Engineer: The target is annotated as "Predicted transcriptional regulators", from Burkholderiales, and may be one domain of a longer protein. The binder is a nanobody. Both are numbered sequentially along the chains shown.

Target sequence: MSMIRAIRDRLGDTQTQLAQGMGCSQSNVSLYEKGQTVPPSAAKALIAYATTKGVKVTFEDIYGEASHGSAALVSLAPQKGARA

Starting nanobody, the first incumbent: EVQLVESGGGVVQPGGSLRLSCAASGSTGRISWAAWYRQAPGKQRELVALINSNNFAVSADSVKGRFTISRVNAKDTVYLQMNSLRPEDTALYYCYMLFDYRGSVGEYWGQGTLVTVSS

Modelled complex:
């Protein structure tokens, strides 16, 4: 079961309902459930929408394994001032 | 730089209504979604309502049926219509907007507008 499918089951939503709540298309939701990467803005929208339904969704719920908050940022930029 | 300015807060009697406004200036993208949050003394900030780029609007269960978020003509302005106000709605209300521009996200918060519900 995909991460997004599991979240949708917790919400009790159809793909169309989740898409409306996330501000995207049903096709986007279908692709996310098939493994397409969820953009950060969509992830934040999903979390906020889930909160309005009393469901707590975390970053780990959306992306799977503990990504250390932002695995892409960690893997792109070693810390300790590398961004200066 | 984007700045969010809230207005419309004030003192109102129980059962009354207020309409909060939040206007963004300096924006260079479009709103991906916007929301109103509130924080009462001694409480954590909580989501009150959101509206997204599909114009789908939803309110949290605690205010469902009483508060409605909206926006006009895809402008950088959102509203919160607050009806049937109760003393427990007393809080500092914050506007939040997430802008999306070419895959970059910008998150912005207003400074808050105070709503007090008391006689």
């Amino acid at each position: 079961m995909s991460m997004i499918r599991a979240i949708r089951d917790r919400l009790g939503d159809t793909q169309t309902q989740l898409a409306q709540g996330m501000g995207c298309s049903q096709s986007n939701v279908s692709l996310y459930e098939k493994g397409q990467t969820v953009p950060p803005s969509a992830a934040k929208a999903l979390i906020a929408y889930a909160t309005t339904k009393g469901v707590k969704v975390t970053f780990e719920d959306i992306y799977g394994e503990a990504s250390h908050g932002s695995a892409a940022l960690v893997s792109l930029a070693p810390q300790k001032g590398a961004r200066a | 730089e984007v700045q969010l300015v809230e207005s419309g807060g004030g003192v109102v009697q129980p059962g009354g209504s207020l309409r909060l406004s939040c206007a963004a200036s300096g924006s260079t993208g479009r709103i991906s979604w916007a929301a109103w949050y509130r924080q009462a003394p001694g409480k954590q900030r909580e989501l009150v309502a959101l509206i997204n780029s599909n114009n789908f609007a939803v309110s949290a269960d605690s205010v469902k049926g009483r508060f409605t978020i909206s926006r006009v003509n895809a402008k950088d302005t959102v509203y919160l219509q607050m009806n049937s106000l109760r003393p427990e709605d007393t809080a500092l209300y914050y506007c939040y907007m997430l802008f999306d521009y070419r895959g970059s996200v910008g998150e912005y918060w207003g400074q808050g507008t105070l709503v007090t519900v008391s006689s």

Analyst: Nothing here has been measured in a laboratory: the structures and the effects on binding are all computed predictions.

Engineer: The first variant pairs p.Ser32Arg in CDR1 with p.Phe56Tyr in CDR2. In the incumbent, Ser32 only grazes the target's Ser41, while Phe56 lies against the target's Gln20, Gly21 and Tyr49. Does the pair render the binder less effective at binding the target?

Analyst: Yes, far less effective, by prediction, so the incumbent stays. The model no longer places either new side chain reliably on the target. Arginine brings bulk and charge, and tyrosine adds a polar hydroxyl to an aromatic contact. Either could be at fault, and this variant cannot separate them.

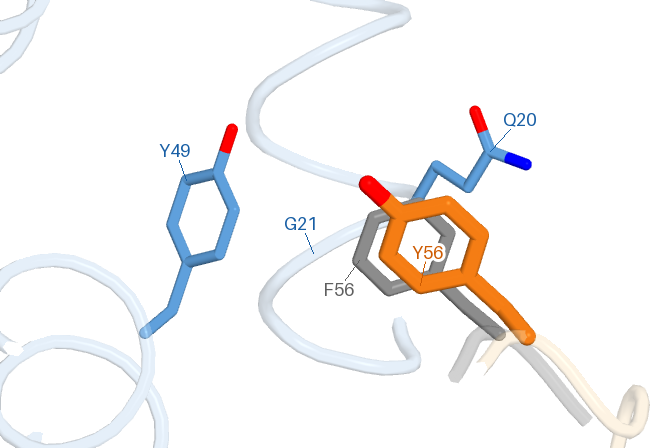
Close-up of p.Phe56Tyr, with the old side chain in gray, the new one in orange and the target's Gln20, Gly21 and Tyr49 in blue. These views use one predicted model apiece and draw its polar contacts as dashes; some don't hold up in repeat predictions, and the text doesn't count them.

Engineer: Next is p.Val58Asn, in CDR2. Val58 makes a small nonpolar contact with the target's Thr52. Evaluate the change: better binder, worse binder, or equivalent?

Analyst: Equivalent, or close to it, in the predictions; the incumbent is kept. Asn58 still touches Thr52 and adds hydrogen bonds to both its backbone and its side chain. Elsewhere, the binder's Leu98 loses its contact with the target's Lys44. The polar gain may simply be offset by that loss.

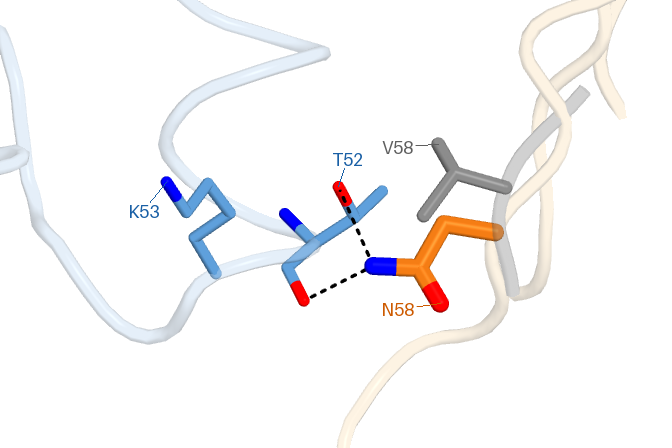
Close-up of p.Val58Asn beside the target's Thr52 and Lys53.

Engineer: Now two CDR2 changes together, p.Leu50Lys and p.Asn54Thr. Leu50 rests on the target's Ala48, Tyr49 and Thr52. Asn54 sits against Gly23 and hydrogen-bonds to the backbone of Cys24, both on the target. If it isn't too much trouble, could you let me know whether this pair is likely to hurt the interaction?

Analyst: Yes, it likely hurts it badly, and the incumbent is unchanged. Neither new residue has a dependable modelled position at the interface. A charged lysine replacing a nonpolar leucine is a plausible culprit, but the threonine came with it, so the blame can't be assigned.

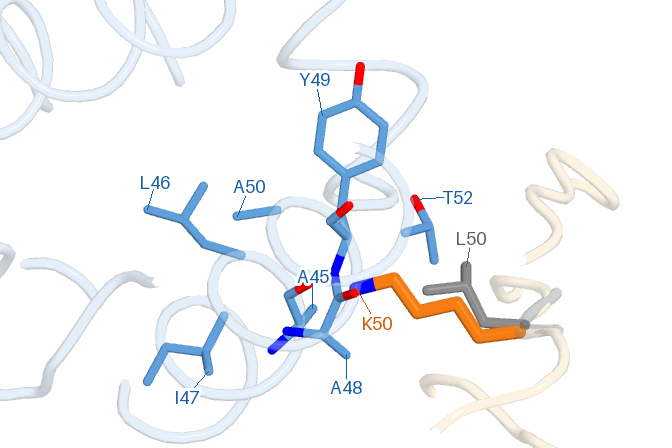
Close-up of p.Leu50Lys, the variant laid onto the earlier design's pose, with target residues including Ala48, Tyr49 and Thr52.

Engineer: Position 54 again, this time alone: p.Asn54Arg. The old contacts are the ones just described, Gly23 and the backbone of Cys24. For binding to the target, is this variant an upgrade or a downgrade?

Analyst: An upgrade, according to the predictions, and it becomes the new incumbent. Arg54 lies across the target's Gly23, Cys24 and Ser25. The price is two hydrogen bonds: Asn54's own to Cys24, and one from neighboring Ser53 to the backbone of Gly23. The longer side chain probably pays for them by covering more of the target's loop.

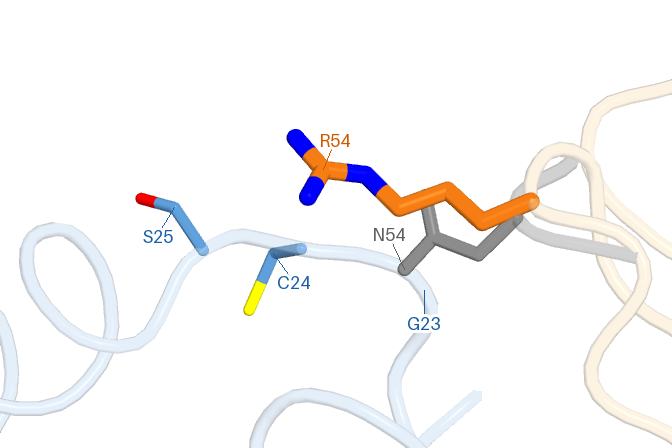
Close-up of p.Asn54Arg, the old binder laid onto the new pose, with the target's Gly23, Cys24 and Ser25.

Engineer: With Arg54 in place, consider p.Glu107Asp in CDR3. Glu107 forms a salt bridge with the target's Lys44 and also packs along it. Does the change render the binder less effective at binding the target?

Analyst: Yes, far less effective, as predicted; the incumbent holds. Asp107 keeps the salt bridge but loses the packing against Lys44. Aspartate has the same charge on a shorter side chain, so reach appears to matter here as well as charge.

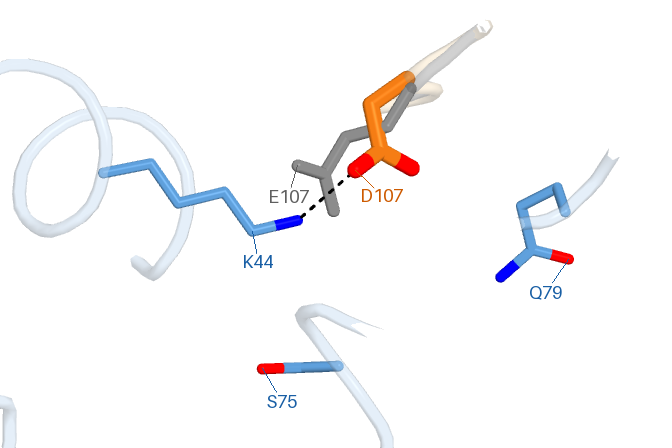
Close-up of p.Glu107Asp, the old binder laid onto the new pose, with the target's Lys44, Ser75 and Gln79.

Engineer: One residue back in CDR3 is Gly106, which has no lasting contact with the target. Evaluate p.Gly106Arg: better binder, worse binder, or equivalent?

Analyst: Equivalent, or nearly so, by the computed ranking, and the incumbent remains. Arg106 finds no stable partner on the target either. With no contact before or after, a flat result is unsurprising.

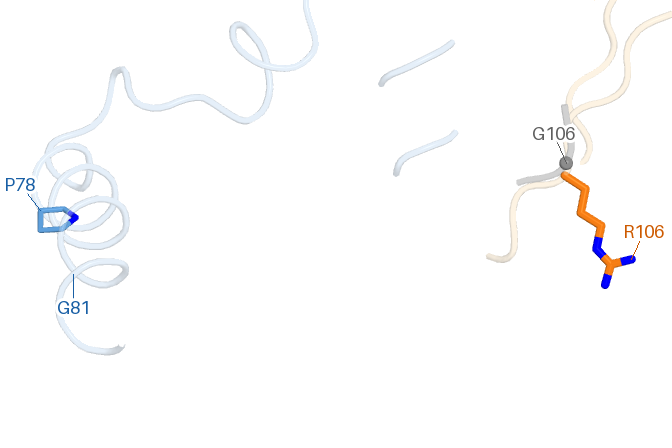
Close-up of p.Gly106Arg near the target's Pro78 and Gly81.

Engineer: Back to Glu107, with its salt bridge to and packing on the target's Lys44. If it isn't too much trouble, could you let me know whether p.Glu107Tyr is likely to hurt the interaction with the target?

Analyst: Yes, it is expected to hurt it severely, and the incumbent stands. The model can't settle Tyr107 against the target. Tyrosine offers bulk and an aromatic ring but no negative charge to pair with Lys44, which probably explains much of the loss.

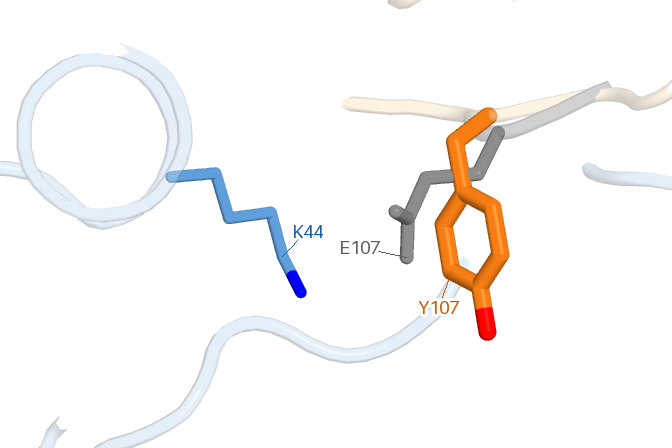
Close-up of p.Glu107Tyr, the variant laid onto the earlier design's pose, with the target's Lys44.

Engineer: Also in CDR3, p.Asp100Trp. In the incumbent, Asp100 makes only marginal contact with the target's Ser41. For binding to the target, is this variant an upgrade or a downgrade?

Analyst: A downgrade, and a large one in the predictions; the incumbent is retained. No trustworthy placement emerges for Trp100. A likely reason is size: tryptophan is far bulkier than aspartate, and this spot may not have room for it.

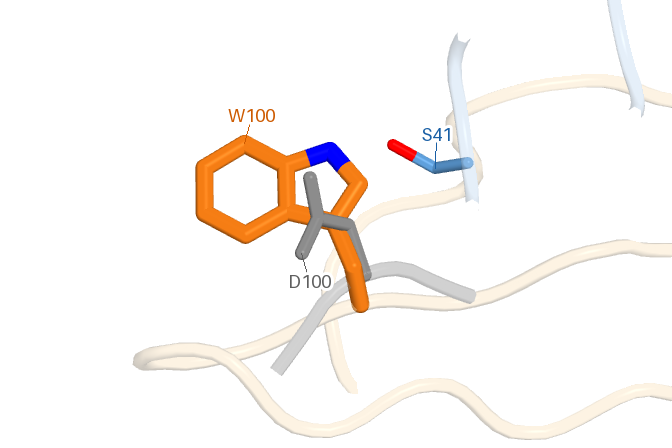
Close-up of p.Asp100Trp, the variant laid onto the earlier design's pose, with the target's Ser41.

Engineer: Another pair: p.Thr28Gln in CDR1 and p.Tyr108Arg in CDR3. Thr28 has no settled target contact, and Tyr108 just brushes the target's Lys80. Does the pair render the binder less effective at binding the target?

Analyst: Yes, less effective, the predictions say, so the incumbent carries on. Neither new residue holds on to the target. Arg54 gains a hydrogen bond to the backbone of Cys24, but Glu107 no longer packs on Lys44. Placing arginine near the positively charged Lys80 may be unfavorable, though the two changes can't be told apart.

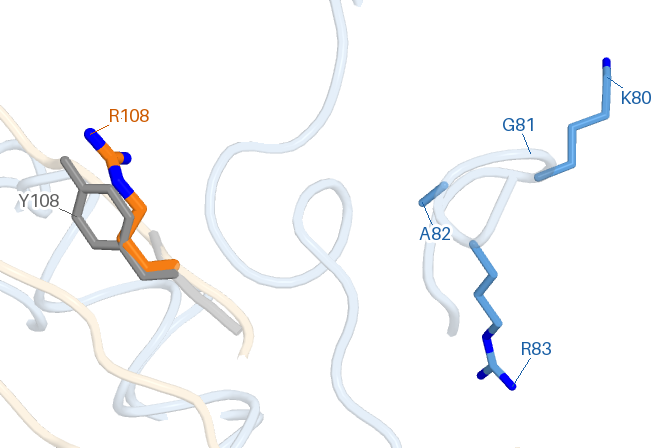
Close-up of p.Tyr108Arg near the target's Lys80, Gly81, Ala82 and Arg83.

Engineer: Leu98, in CDR3, nestles against the target's Ser41 and Lys44. Evaluate p.Leu98Phe: better binder, worse binder, or equivalent?

Analyst: A worse binder, as modelled, and the incumbent is not replaced. Phe98 meets the same two target residues, but the whole pose moves. Asp100 picks up contact with Ser41 while Val105 gives up its own. The larger, rigid ring perhaps fits only if the binder shifts.

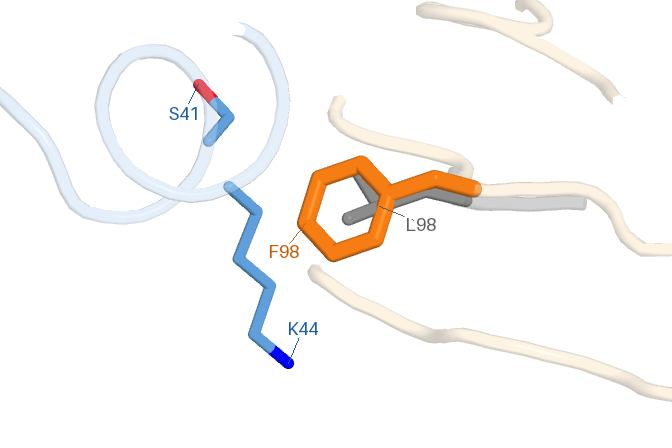
Close-up of p.Leu98Phe against the target's Ser41 and Lys44.

Engineer: Glu107 once more, still packed on and salt-bridged to the target's Lys44. If it isn't too much trouble, could you let me know whether p.Glu107Gln is likely to hurt the interaction?

Analyst: Yes, the predicted harm is large, and the incumbent stays put. Gln107 has no reliable modelled position on the target. Glutamine is close to glutamate in size but uncharged, so this is the cleanest hint that the negative charge itself is needed opposite Lys44.

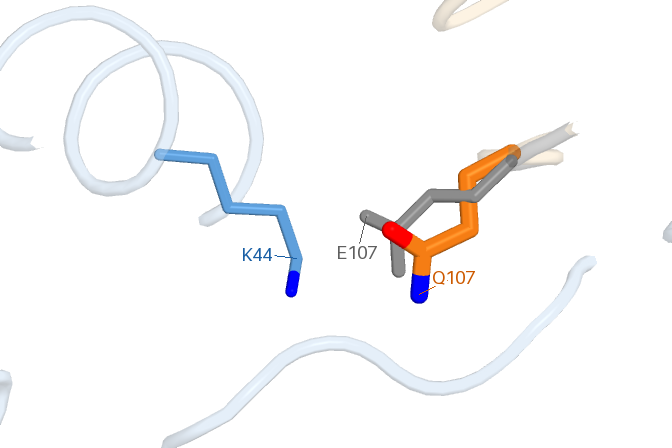
Close-up of p.Glu107Gln, the variant laid onto the earlier design's pose, with the target's Lys44.

Engineer: In CDR2, p.Leu50Phe swaps one nonpolar side chain for another. Leu50 covers the target's Ala48, Tyr49 and Thr52. For binding to the target, is this variant an upgrade or a downgrade?

Analyst: A downgrade, predicted to be a steep one; the incumbent survives. The model loses confidence in where Phe50 sits. Since both residues are nonpolar, the larger aromatic ring is the likelier problem, which suggests a snug site.

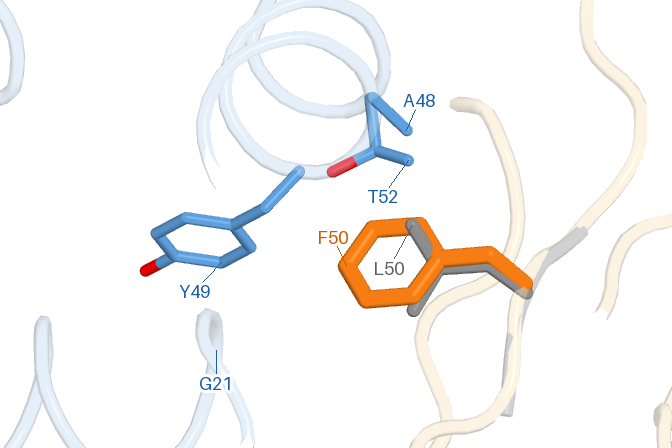
Close-up of p.Leu50Phe, the variant laid onto the earlier design's pose, with the target's Gly21, Ala48, Tyr49 and Thr52.

Engineer: Two changes at once: p.Trp33Phe in CDR1 and p.Gly106Ser in CDR3. Trp33 lies over the target's Lys44, Ala45 and Ala48; Gly106 touches nothing steadily. Does the pair render the binder less effective at binding the target?

Analyst: No, more effective, by prediction, and both changes enter the new incumbent. Phe33 keeps all three of Trp33's contacts, and Ser106 stays free of the target. Arg54 now hydrogen-bonds to the backbone of Cys24, and Asp100 packs on Ser41. A smaller ring may let the neighbors settle better, but the pair's benefit can't be divided.

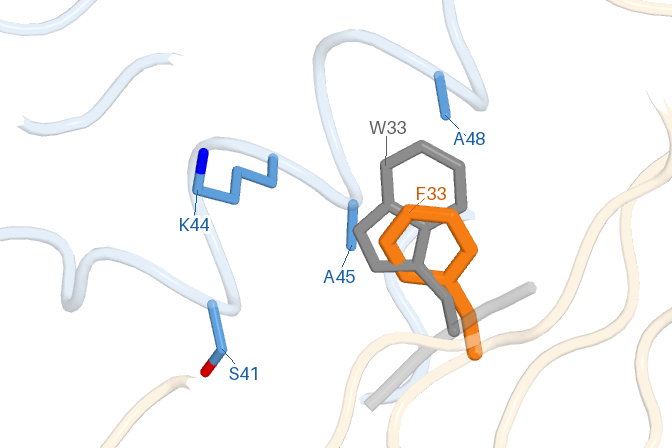
Close-up of p.Trp33Phe with the target's Ser41, Lys44, Ala45 and Ala48.

Engineer: On that background, p.Phe56Tyr gets a test of its own. Phe56 still sits on the target's Gln20, Gly21 and Tyr49. Evaluate it: better binder, worse binder, or equivalent?

Analyst: A worse binder, in the predictions, so the incumbent is kept. Tyr56 touches the same three residues, so the contacts themselves don't explain the drop. One possibility is that the added hydroxyl is poorly accommodated in a mostly nonpolar contact.

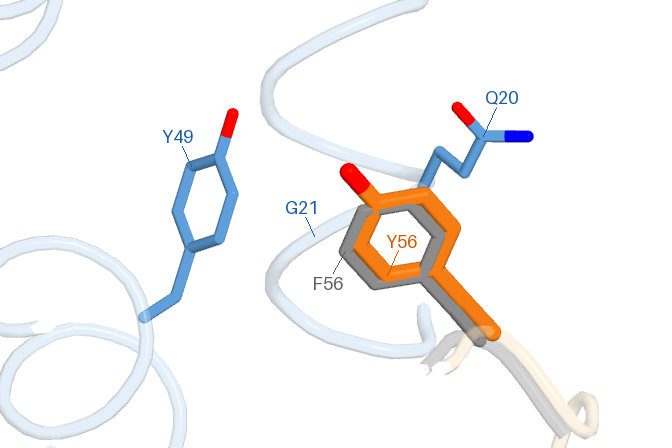
Close-up of p.Phe56Tyr with the target's Gln20, Gly21 and Tyr49.

Engineer: Asn52, in CDR2, hydrogen-bonds to the backbone of the target's Gln20 and Gly21 and packs on Gly23. If it isn't too much trouble, could you let me know whether p.Asn52Leu is likely to hurt the interaction?

Analyst: Yes, it likely does great damage, and the incumbent is untouched. Leu52 gets no confident placement. Leucine is similar in size, but its side chain cannot hydrogen-bond, so those backbone groups probably lose their partner.

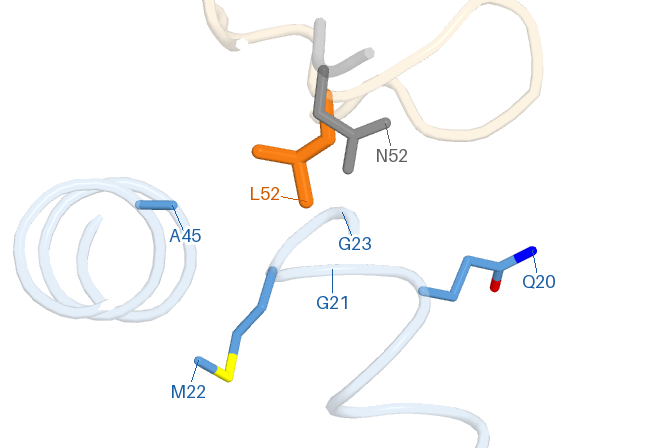
Close-up of p.Asn52Leu, the variant laid onto the earlier design's pose, with target residues including Gln20, Gly21 and Gly23.

Engineer: What about removing the side chain at 54, with p.Arg54Gly? Arg54 now packs on the target's Gly23 and Cys24 and hydrogen-bonds to the backbone of Cys24. For binding to the target, is this variant an upgrade or a downgrade?

Analyst: A downgrade, and a drastic one as computed; the incumbent remains. With glycine, the model finds no dependable arrangement here. Glycine has no side chain to supply either the packing or the hydrogen bond, which fits the size of the loss.

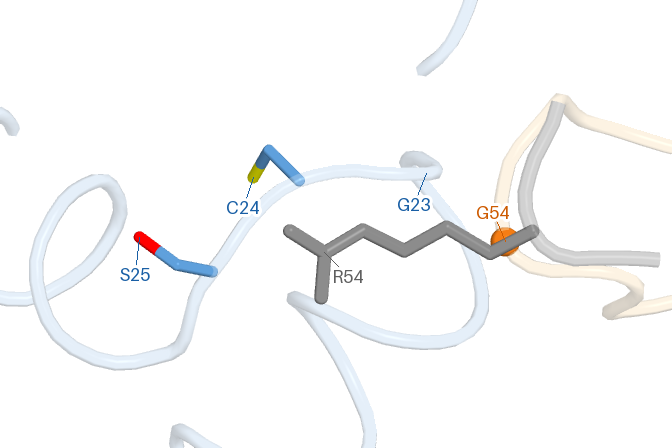
Close-up of p.Arg54Gly, the variant laid onto the earlier design's pose, with the target's Gly23, Cys24 and Ser25.

Engineer: Position 32 in CDR1 returns, with p.Ser32Val alone. Ser32 still has only a faint contact with the target's Ser41. Does the change render the binder less effective at binding the target?

Analyst: No, more effective, the predictions indicate, and Val32 joins the incumbent. It packs properly on Ser41, although Leu98 loses its own contact there. A small nonpolar side chain probably fills this edge better than serine does.

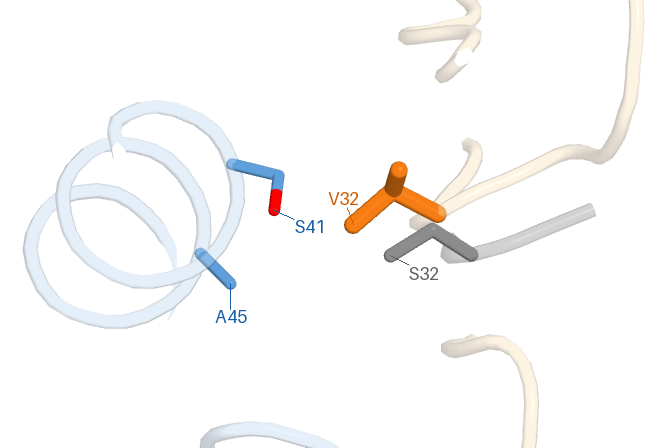
Close-up of p.Ser32Val with the target's Ser41 and Ala45.

Engineer: Then p.Val105Ile, in CDR3. Val105 leans on the target's Pro40, Ser41 and Lys44. Evaluate it: better binder, worse binder, or equivalent?

Analyst: Equivalent, or about so, by prediction, so the incumbent keeps Val105. Ile105 reaches the same three residues, though the pose shifts. The extra carbon seems to bring no clear advantage.

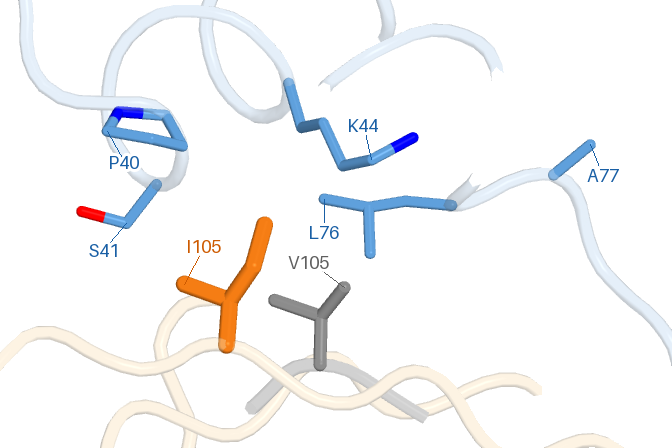
Close-up of p.Val105Ile with target residues including Pro40, Ser41 and Lys44.

Engineer: Where does that leave the best design?

Analyst: The overall best is the incumbent carrying p.Ser32Val, p.Trp33Phe, p.Asn54Arg and p.Gly106Ser. It is predicted to bind far better than the starting nanobody, through an interface modelled with confidence.

Best design: EVQLVESGGGVVQPGGSLRLSCAASGSTGRIVFAAWYRQAPGKQRELVALINSRNFAVSADSVKGRFTISRVNAKDTVYLQMNSLRPEDTALYYCYMLFDYRGSVSEYWGQGTLVTVSS

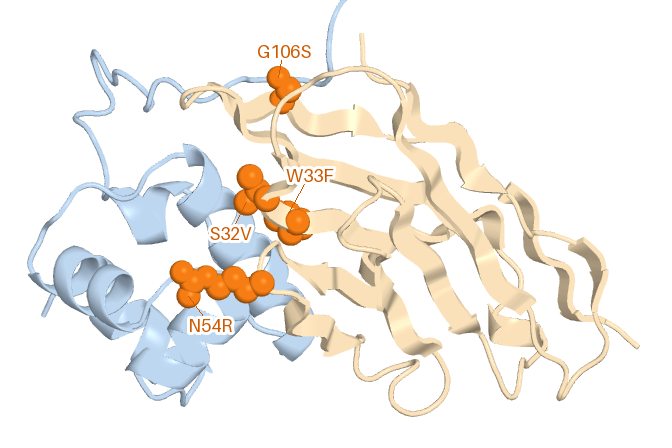
The whole final complex, with the target in pale blue, the binder in pale orange and the side chains that differ from the start as orange spheres.

Engineer: What does this target want from a binder?

Analyst: The predictions favor a negative charge with glutamate's reach at 107, facing the target's Lys44: aspartate, glutamine and tyrosine all fare far worse. They favor asparagine at 52, hydrogen-bonding to the backbone of Gln20 and Gly21, where leucine fails. At 54, a long side chain suits the loop at Gly23 and Cys24; arginine beats asparagine, and glycine does very badly.

Engineer: And the nonpolar positions?

Analyst: Leucine is favored at 50, against Ala48 and Thr52. Phenylalanine is much worse there, and lysine failed too, though alongside another change. Leucine also beats phenylalanine at 98, near Lys44, and phenylalanine beats tyrosine at 56, on Gln20, Gly21 and Tyr49. Valine helps at 32, beside Ser41. Phenylalanine at 33 looks good over Lys44, Ala45 and Ala48, but its benefit is shared with Ser106.

Engineer: Where is there freedom, and what should be avoided?

Analyst: Position 58 accepts valine or asparagine, 105 accepts valine or isoleucine, and 106, which makes no steady contact, tolerates arginine. The predictions argue against tryptophan at 100 and, more generally, against adding bulk where the fit is already close. They also advise caution with arginine at 32 and 108, though each was tried only as part of a losing pair.